# A nanobody against a phosphotyrosine phosphatase domain

The surface this nanobody covers is made mostly of loops, with a little helix and strand, and mixes exposed hydrophobic side chains with serines and charged groups. It belongs to a phosphotyrosine protein phosphatase I domain-containing protein from Xanthobacteraceae.

Target sequence: MTLTRTPAPTEGEAAQALAHIPQRPSILFACRDNSGLSLLAEAMVNHAHRQIRAFSAGIHGSGEVDSVLVDCLDREGIPSDGLSSKPLELFGFSGAPRIDLVVSLVGDAAPRIERMTGVARLPVETWTLEDPSAVSDPRRRRQLYRSLLPRLRDGIAALAAARTEPAAFAA

Starting nanobody: QVQLQESGGGLVQPGGSLRLSCAASGSVSSIYARGWYRQPPGKQREWVATIDRDGIALYADSVKGRFAISRDNAKNTVYLQMNDLKPEDTAVYYCNAMLPFDESWGQGTQVTVSS

Backbone model:
């Protein structure tokens, strides 16, 4: 059972899970339908943090990739070609990439994530963020994506930093 | 490297059927799942169906019961049988191959459902 707690990224389960992986860790960002929020996180990681491999999926099925997200990525100079909205169950297929950490961008989803992936003891961390998929007005979604960028940037940077400082900060 | 080639698109009346094919070549042994996505006019790409190595298939709710994904391992080909087609199924259909650290996409095939 994974708890839905929202600690600072450098002090949470994410930092602990990544610190001991000797190879490039794989992180799965999950949101409601993989139409925006988790795609933004995936795109940001894969663009700027090559020491991590990111994926994304929807916990409650899949949807259409949000055109407002695509516009946001374009303005940030982050590639959006090849992004796809897909259900979390695809990561439970035989031969699917191993995932070292799931970051749930929606609330209490840990029991559903474990069931859908079939991976016992998979670390899950929850980041409490407003999900653009719940916002029907595209102007409000655009404002929301803008406000999410610095929060996601900070969280992603903390995940990347956990890779590079395992013993140096024991004091 | 994996290359994908779709075929089988076309114009069909509502209620009709089409079968799409997607042949894969190159480093096909690393593929763990094959799938179909579609991009309706004026919209972004959306997932339709995926099948894994063991033949386990998943479908989007909008196509369950009407579409069937299948595979022929000897030909490295997956198929999408589309029955009871509706105008909202009009889209460019892309096949997809999922590898552990990459995805490959076909060029797309147009399906138009029009009365």
């Amino acid at each position: 059972m994974t708890l839905t707690r929202t600690p600072a990224p450098t002090e949470g389960e994410a930092a602990q899970a990544l610190a001991h992986i000797p190879q490039r860790p794989s992180i799965l960002f999950a949101c409601r339908d993989n139409s925006g929020l988790s795609l933004l996180a995936e795109a940001m990681v894969n663009h700027a943090h090559r020491q991590i491999r990111a994926f994304s999926a929807g916990i409650h099925g899949s949807g259409e990739v949000d055109s407002v997200l695509v516009d946001c990525l374009d303005r940030e100079g982050i590639p959006s070609d090849g992004l796809s909205s897909k259900p979390l169950e695809l990561f439970g297929f035989s031969g699917a990439p191993r995932i070292d950490l799931v970051v749930s961008l929606v609330g209490d989803a840990a029991p559903r994530i474990e069931r859908m992936t079939g991976v016992a003891r998979l670390p899950v961390e929850t980041w409490t963020l407003e999900d653009p998929s719940a916002v029907s007005d595209p102007r409000r979604r655009r404002q929301l994506y803008r406000s999410l960028l610095p929060r996601l940037r900070d969280g992603i940077a903390a995940l990347a930093a956990a890779r590079t400082e395992p013993a140096a900060f024991a004091a | 490297q994996v290359q994908l080639q779709e075929s089988g698109g076309g114009l069909v009346q509502p209620g009709g059927s089409l079968r799409l094919s997607c042949a894969a070549s190159g480093s096909v042994s690393s593929i763990y799942a094959r799938g179909w996505y579609r991009q309706p006019p004026g919209k972004q790409r959306e997932w339709v169906a995926t099948i894994d190595r063991d033949g386990i298939a998943l479908y989007a709710d909008s196509v369950k019961g009407r579409f069937a994904i299948s595979r022929d391992n000897a030909k490295n080909t997956v198929y999408l049988q589309m029955n009871d087609l509706k105008p909202e199924d009009t889209a460019v259909y892309y096949c997809n191959a999922m590898l552990p650290f990459d995805e490959s996409w076909g060029q797309g095939t147009q399906v138009t459902v029009s009365s």

Numbering runs sequentially along each chain, without an antibody scheme. All structures are modeled, and every verdict on binding is a prediction from the modeled interface, not a measurement.

At the start, the binder's A33, T50, D52, I56 and L58 gather around target F93, while its Y32 lies along target F93, G95, A96 and P97. Binder M98 meets target L90, and framework residues reach target E64, S84 and P87. Each mutant is compared with the parent, the best design so far.

## L58->D

Q: What happens when CDR2 leucine 58 becomes aspartate?

A: The replacement is predicted to be severely damaging. Binder L58 rests against target E89 and F93, whereas the mutant has no reliable pose. Aspartate probably removes hydrophobic cover from the ring while bringing a negative charge near a glutamate. The parent stays.

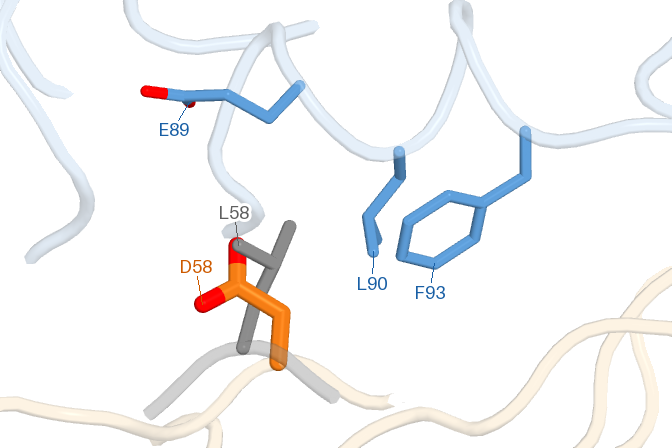
L58->D beside target E89, L90 and F93, with the old side chain gray, the new one orange and target residues blue, as in all close-ups. In every panel, a dashed line is a polar contact in that particular model; the text counts only contacts that most of the models share.

## D52->V/L58->M/P100->A

Q: How do valine and methionine in CDR2 fare with alanine in CDR3?

A: The mutant is inferior by the score and is dropped. V52 still meets target F93, M58 trades target E89 for L90, and A100 stays marginal. Binder A33 and T50 lose F93, suggesting a looser fit around the ring.

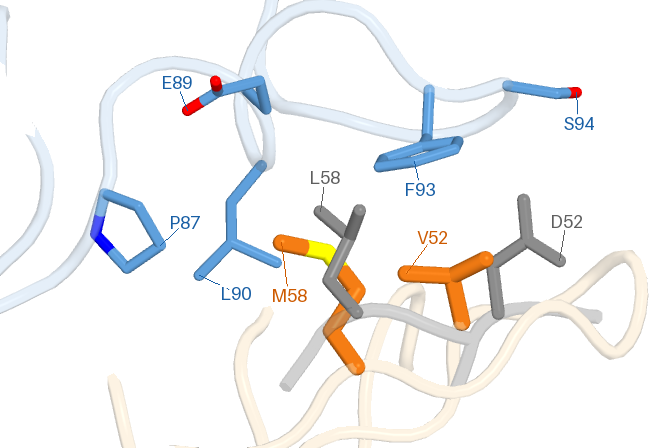
L58->M and D52->V near target E89, L90 and F93.

## L58->Y/E103->A

Q: What about tyrosine at 58, with alanine at 103 in CDR3?

A: This is a large predicted loss, so the parent stands. No dependable pose emerges. Binder E103 only grazes the target, which makes crowding by tyrosine beside target E89 and F93 a plausible but unproven cause.

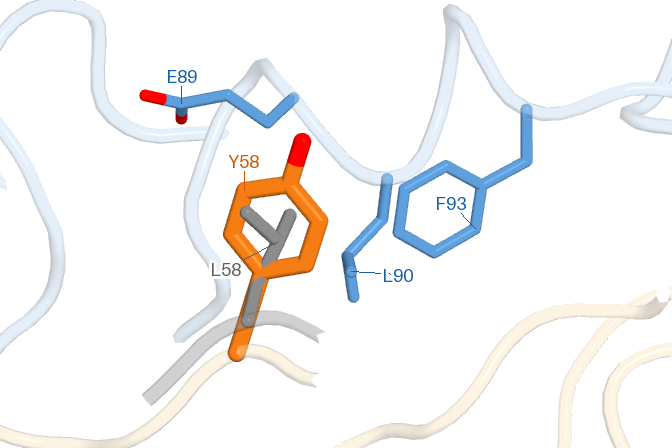
L58->Y with target E89, L90 and F93.

## Y32->F/P100->V/D102->V

Q: What follows from removing a CDR1 hydroxyl and adding two CDR3 valines?

A: The combination is computed to be unfavorable and is set aside. F32 keeps target G95, A96 and P97 but loses F93. V100 leans on target P97, and V102 gives up a faint contact with target R53. No replacement can be singled out.

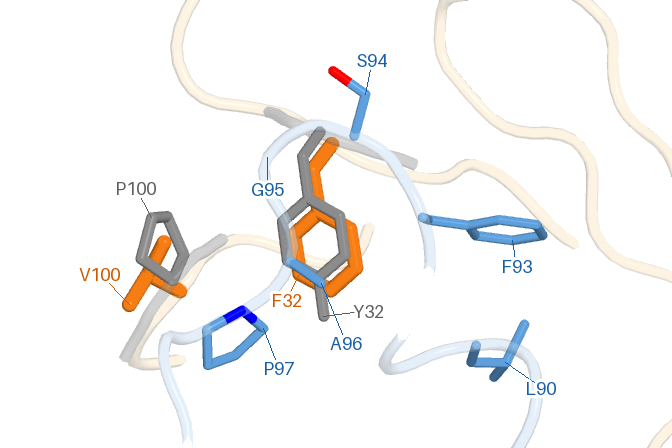
Y32->F and P100->V near target F93, G95, A96 and P97.

## D52->E/F101->S

Q: How does a longer acid at 52 pair with serine at 101?

A: The pair is predicted to be strongly damaging, and the parent remains. The model settles on no clear pose. Glutamate brings a longer charged side chain beside target F93, while serine removes a CDR3 ring that brushes target S26, R53 and F55. Either could matter.

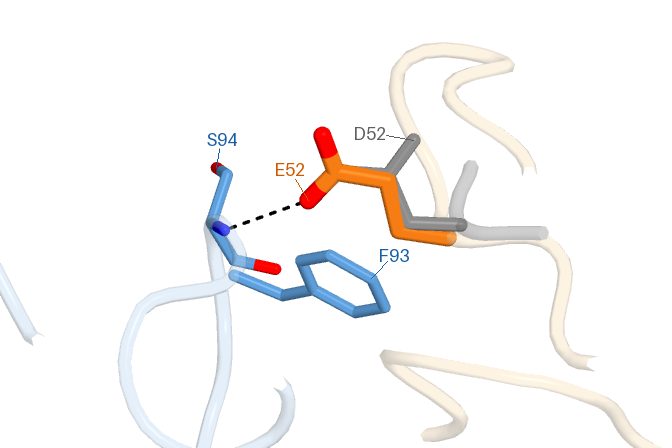
D52->E next to target F93 and S94.

## M98->Y/P100->V/F101->W

Q: What do larger side chains in CDR3 bring?

A: They are predicted to be tolerated, with about the same result as the parent, which is kept. Y98 meets target L90 as methionine does, and V100 touches target P97. W101 lies against target R53 and F55 and forms a backbone hydrogen bond with that arginine, while binder T50 loses L90. Added contacts need not mean a predicted gain.

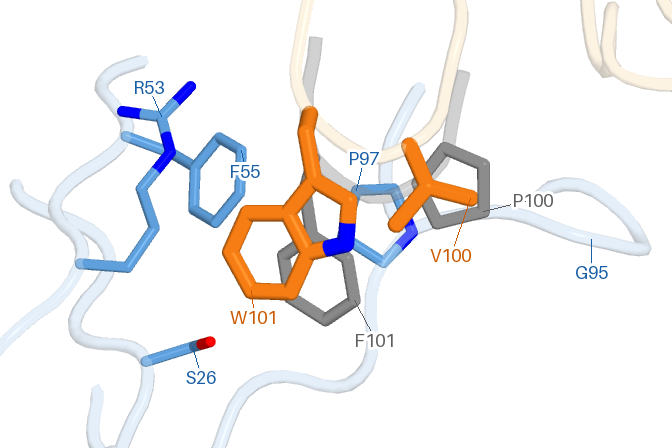
F101->W and P100->V near target R53, F55 and P97.

## D52->S

Q: What does serine alone do at 52?

A: It is predicted to be advantageous, and this mutant becomes the parent. Like aspartate, serine touches target F93, but it is smaller and uncharged, which probably suits an aromatic neighbor. Binder T50 loses F93, yet binder R45 gains a main-chain hydrogen bond with target V65, binder E46 reaches target E64, and binder F101 settles against target R53.

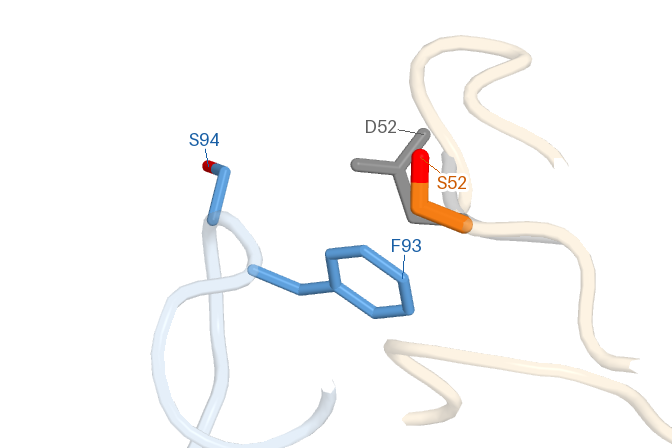
D52->S beside target F93 and S94.

## S52->D/L99->V

Q: What if aspartate returns, together with valine at 99 in CDR3?

A: The mutant is far inferior by the score, so S52 stays. D52 still touches target F93, but the bond from binder R45 to target V65 disappears, and binder M98 loses target L90. This fits a preference for serine, although position 99, with no stable target contact in either form, may contribute through loop shape.

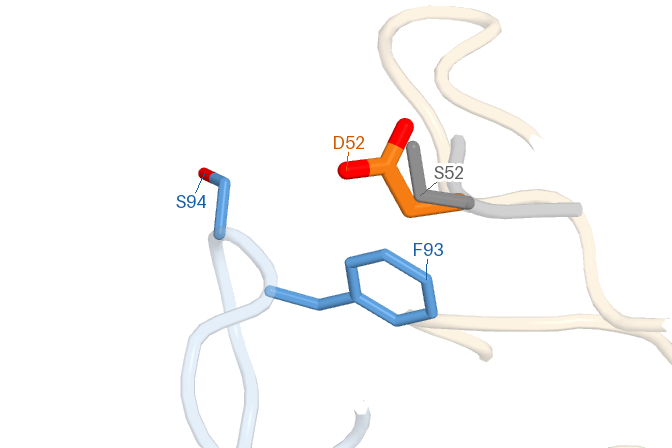
S52->D beside target F93 and S94.

## Y32->H/D54->L

Q: How does histidine in CDR1 fare alongside leucine in CDR2?

A: A large predicted loss leaves the parent in place. Binder Y32 spans target F93, G95, A96 and P97, whereas H32 holds only G95, hydrogen bonding to its backbone. Position 54 still just grazes target S94. The pose shifts and framework bonds to target E64 and V65 break, so one polar contact may be a poor trade for broad coverage.

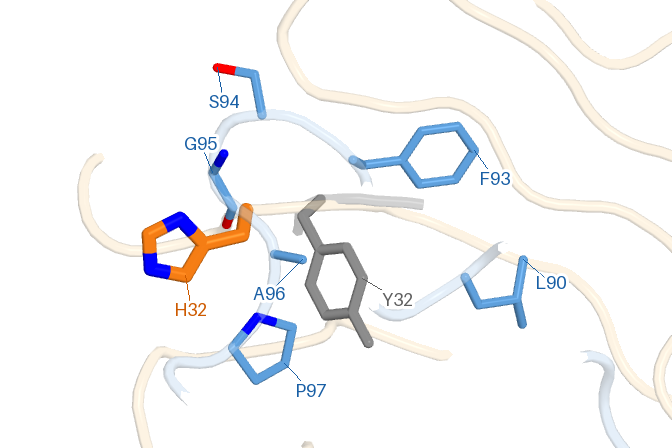
Y32->H against target F93, G95, A96 and P97.

## Y32->V/S52->F/F101->W

Q: What happens when 32 shrinks while 52 and 101 grow?

A: The result is computed to be highly unfavorable and is not kept. V32 touches only target A96, and F52 meets target L90 as well as F93. In a shifted pose, W101 leaves target R53, F55 and P97 for Q23 and R98. Tryptophan appeared in a tolerated mutant earlier, so the other replacements may drive the move.

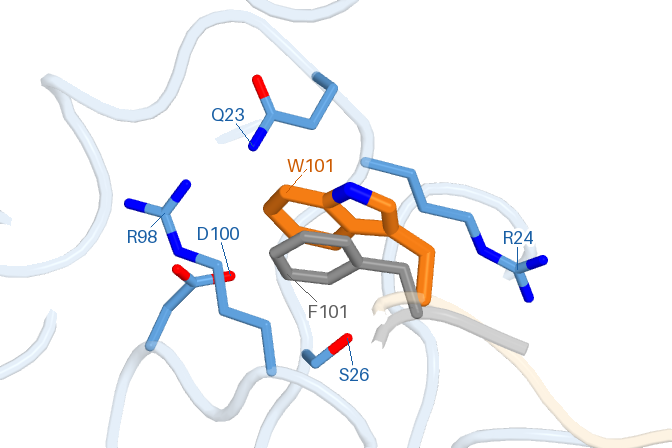
F101->W near target Q23, R24 and R98, with the old binder laid onto the new pose.

## D54->P/I56->L

Q: What do proline and a leucine in place of isoleucine do to CDR2?

A: They are predicted to be very damaging, and the parent is retained. L56 keeps isoleucine's contact with target F93, and P54 loses only a faint one with target S94. Those local changes explain little. Proline may distort the loop, and the distant bond from binder R45 to target V65 is lost.

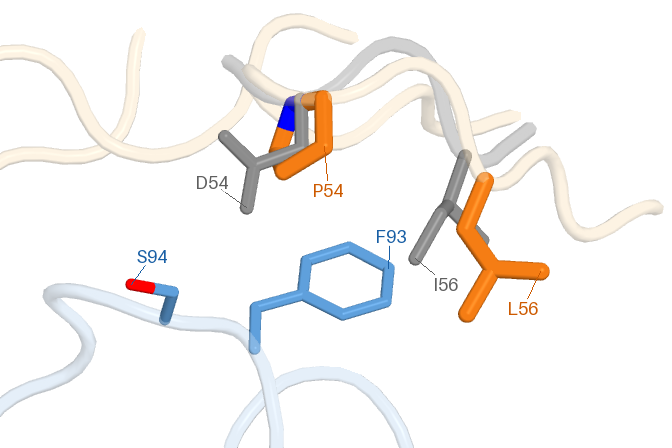
I56->L and D54->P near target F93 and S94.

## Y32->F/D54->E

Q: How does phenylalanine at 32 fare when its partner is glutamate at 54?

A: This mutant is superior by the score and becomes the parent. F32 exchanges target F93 for L90 and keeps G95, A96 and P97, a largely nonpolar patch suited to a plain ring. E54 remains marginal at target S94. Binder Y37 gains a hydrogen bond to the backbone of target S85, and binder E103 one to target S84. F32 also appeared in an unfavorable mutant, so the credit belongs to the pair.

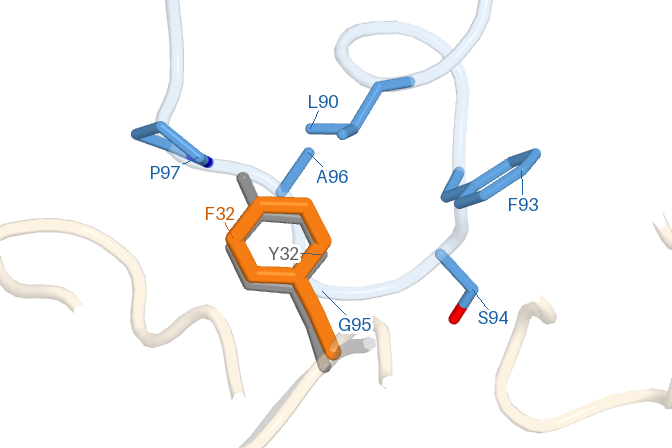
Y32->F against target L90, G95, A96 and P97.

## F32->M/L58->V/E103->D

Q: What comes of a flexible chain at 32 and shorter ones at 58 and 103?

A: The predicted loss is large, and the parent stays. No convincing pose is found. The mutant alters the ring over target G95 to P97, the leucine beside target F93 and the acid bonded to target S84, so reduced coverage or reach at any of them could be responsible.

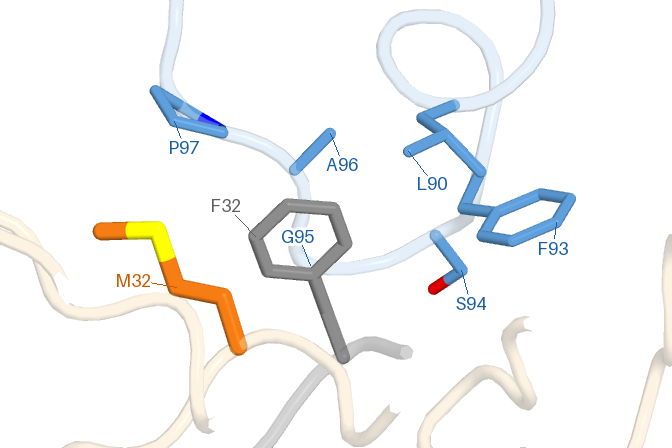
F32->M near target L90, G95, A96 and P97.

## S52->W/P100->F/D102->E

Q: What about rings at 52 and 100, with a longer acid at 102?

A: These are computed to be strongly unfavorable and are discarded. The pose becomes uncertain. Compact S52 and P100 sit against target F93 and P97, respectively, so large rings may lack room. Binder D102 only skims target R53.

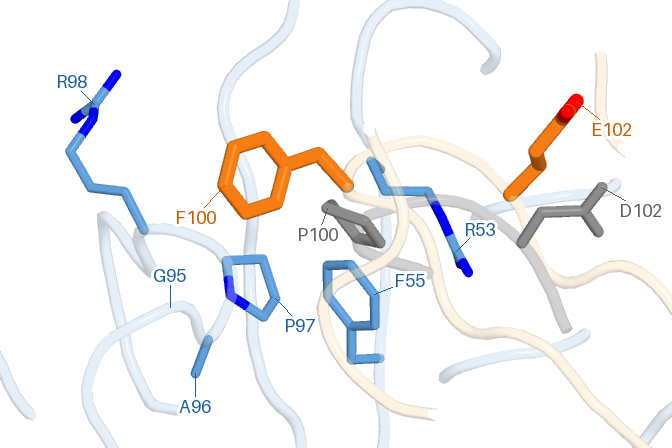
P100->F and D102->E near target R53, F55 and P97.

## R34->M/M98->F/D102->S

Q: What follows when two charges go and 98 becomes aromatic?

A: A predicted gain makes this mutant the parent. F98 meets target K86 and L90, as methionine does, and a rigid ring may fit their aliphatic portions better. Position 34 in CDR1 has no stable target contact before or after, and S102 gives up a faint one with target R53. Binder K43 and Q44 lose a salt bridge and a hydrogen bond to target E64, so the contacts do not readily explain the gain.

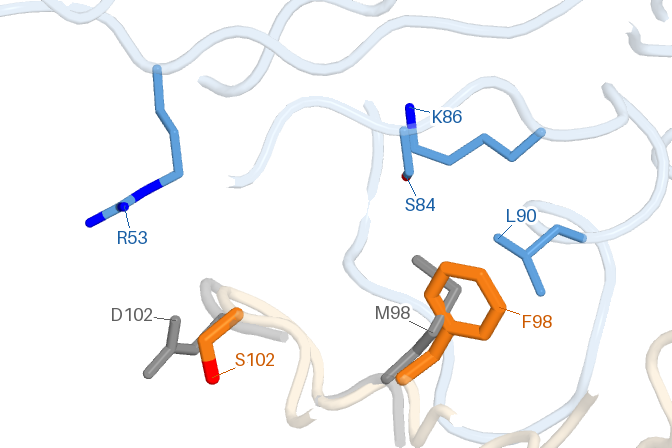
M98->F and D102->S with target R53, K86 and L90.

## L58->I/P100->L/E103->Y

Q: How do isoleucine at 58, leucine at 100 and tyrosine at 103 fare together?

A: They are markedly inferior by the score, and the parent holds. I58 keeps target P87, E89 and F93, and L100 keeps target P97. Y103 trades the hydrogen bond to target S84 for contact with target G82. That lost bond may matter, though poorer fit at the other positions could too.

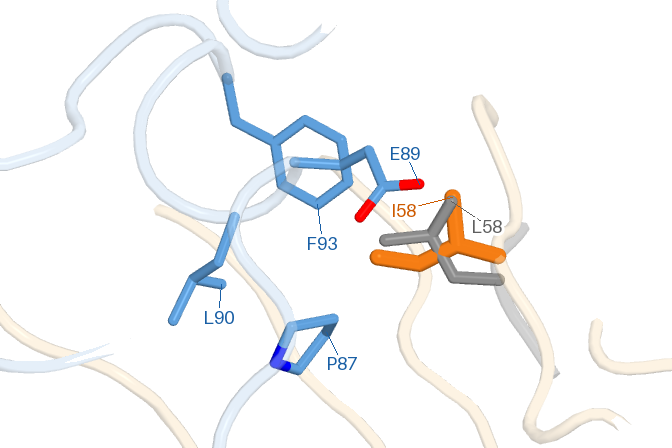
L58->I beside target P87, E89 and F93.

## S52->Y/F101->M

Q: What happens with tyrosine at 52 and methionine at 101?

A: The pair is predicted to be badly damaging and is not carried forward. No trustworthy pose results. Tyrosine may crowd target F93, while methionine removes the ring lying against target R53 and F55.

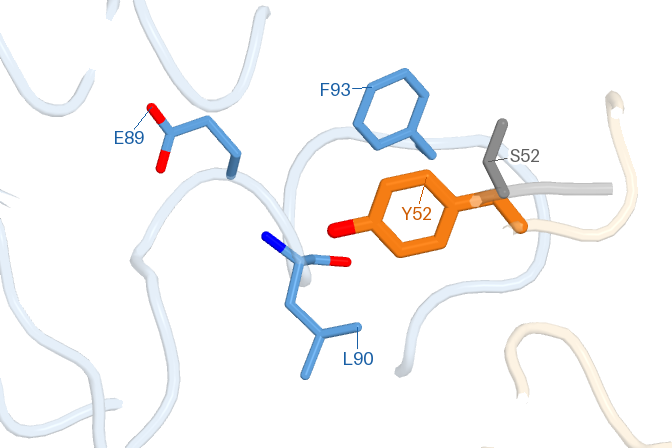
S52->Y near target E89, L90 and F93.

## What this target wants from a binder

The best design carries Y32->F/R34->M/D52->S/D54->E/M98->F/D102->S. It is far superior to the start by the score, and its interface is predicted with confidence.

Final nanobody: QVQLQESGGGLVQPGGSLRLSCAASGSVSSIFAMGWYRQPPGKQREWVATISREGIALYADSVKGRFAISRDNAKNTVYLQMNDLKPEDTAVYYCNAFLPFSESWGQGTQVTVSS

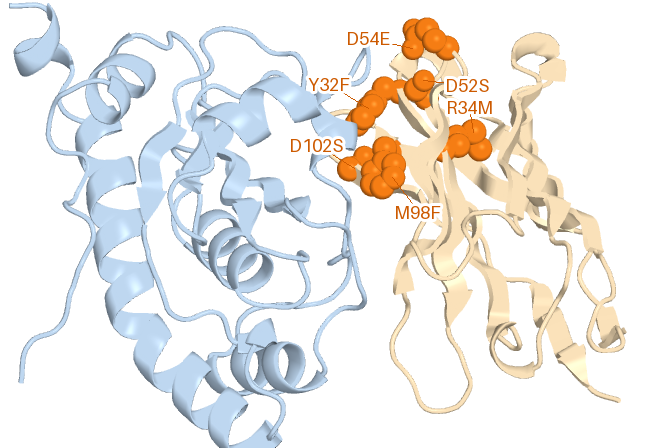
The whole final complex, with the target pale blue, the binder pale orange and side chains that differ from the start as orange spheres.

The predictions favor a close fit around target F93, supplied by binder A33, S52, I56 and L58. Single replacements give the firmest lessons: small, neutral serine is preferred to aspartate at 52, and leucine is strongly preferred to aspartate at 58.

With less certainty, because replacements came together, they favor aromatic side chains at three binder positions: 32 over target L90 and G95 to P97, 98 against target K86 and L90, and 101 against target R53 and F55. Compact binder P100 meets target P97. Hydrogen bonds run from binder E103 to target S84, and from binder Y37 and R53 to the backbones of target S85 and S94, respectively.

The predictions argue against acids or bulky rings at binder position 52, replacing L58, losing the six-membered ring at 32, and giving up the aromatic at 101 or the glutamate at 103.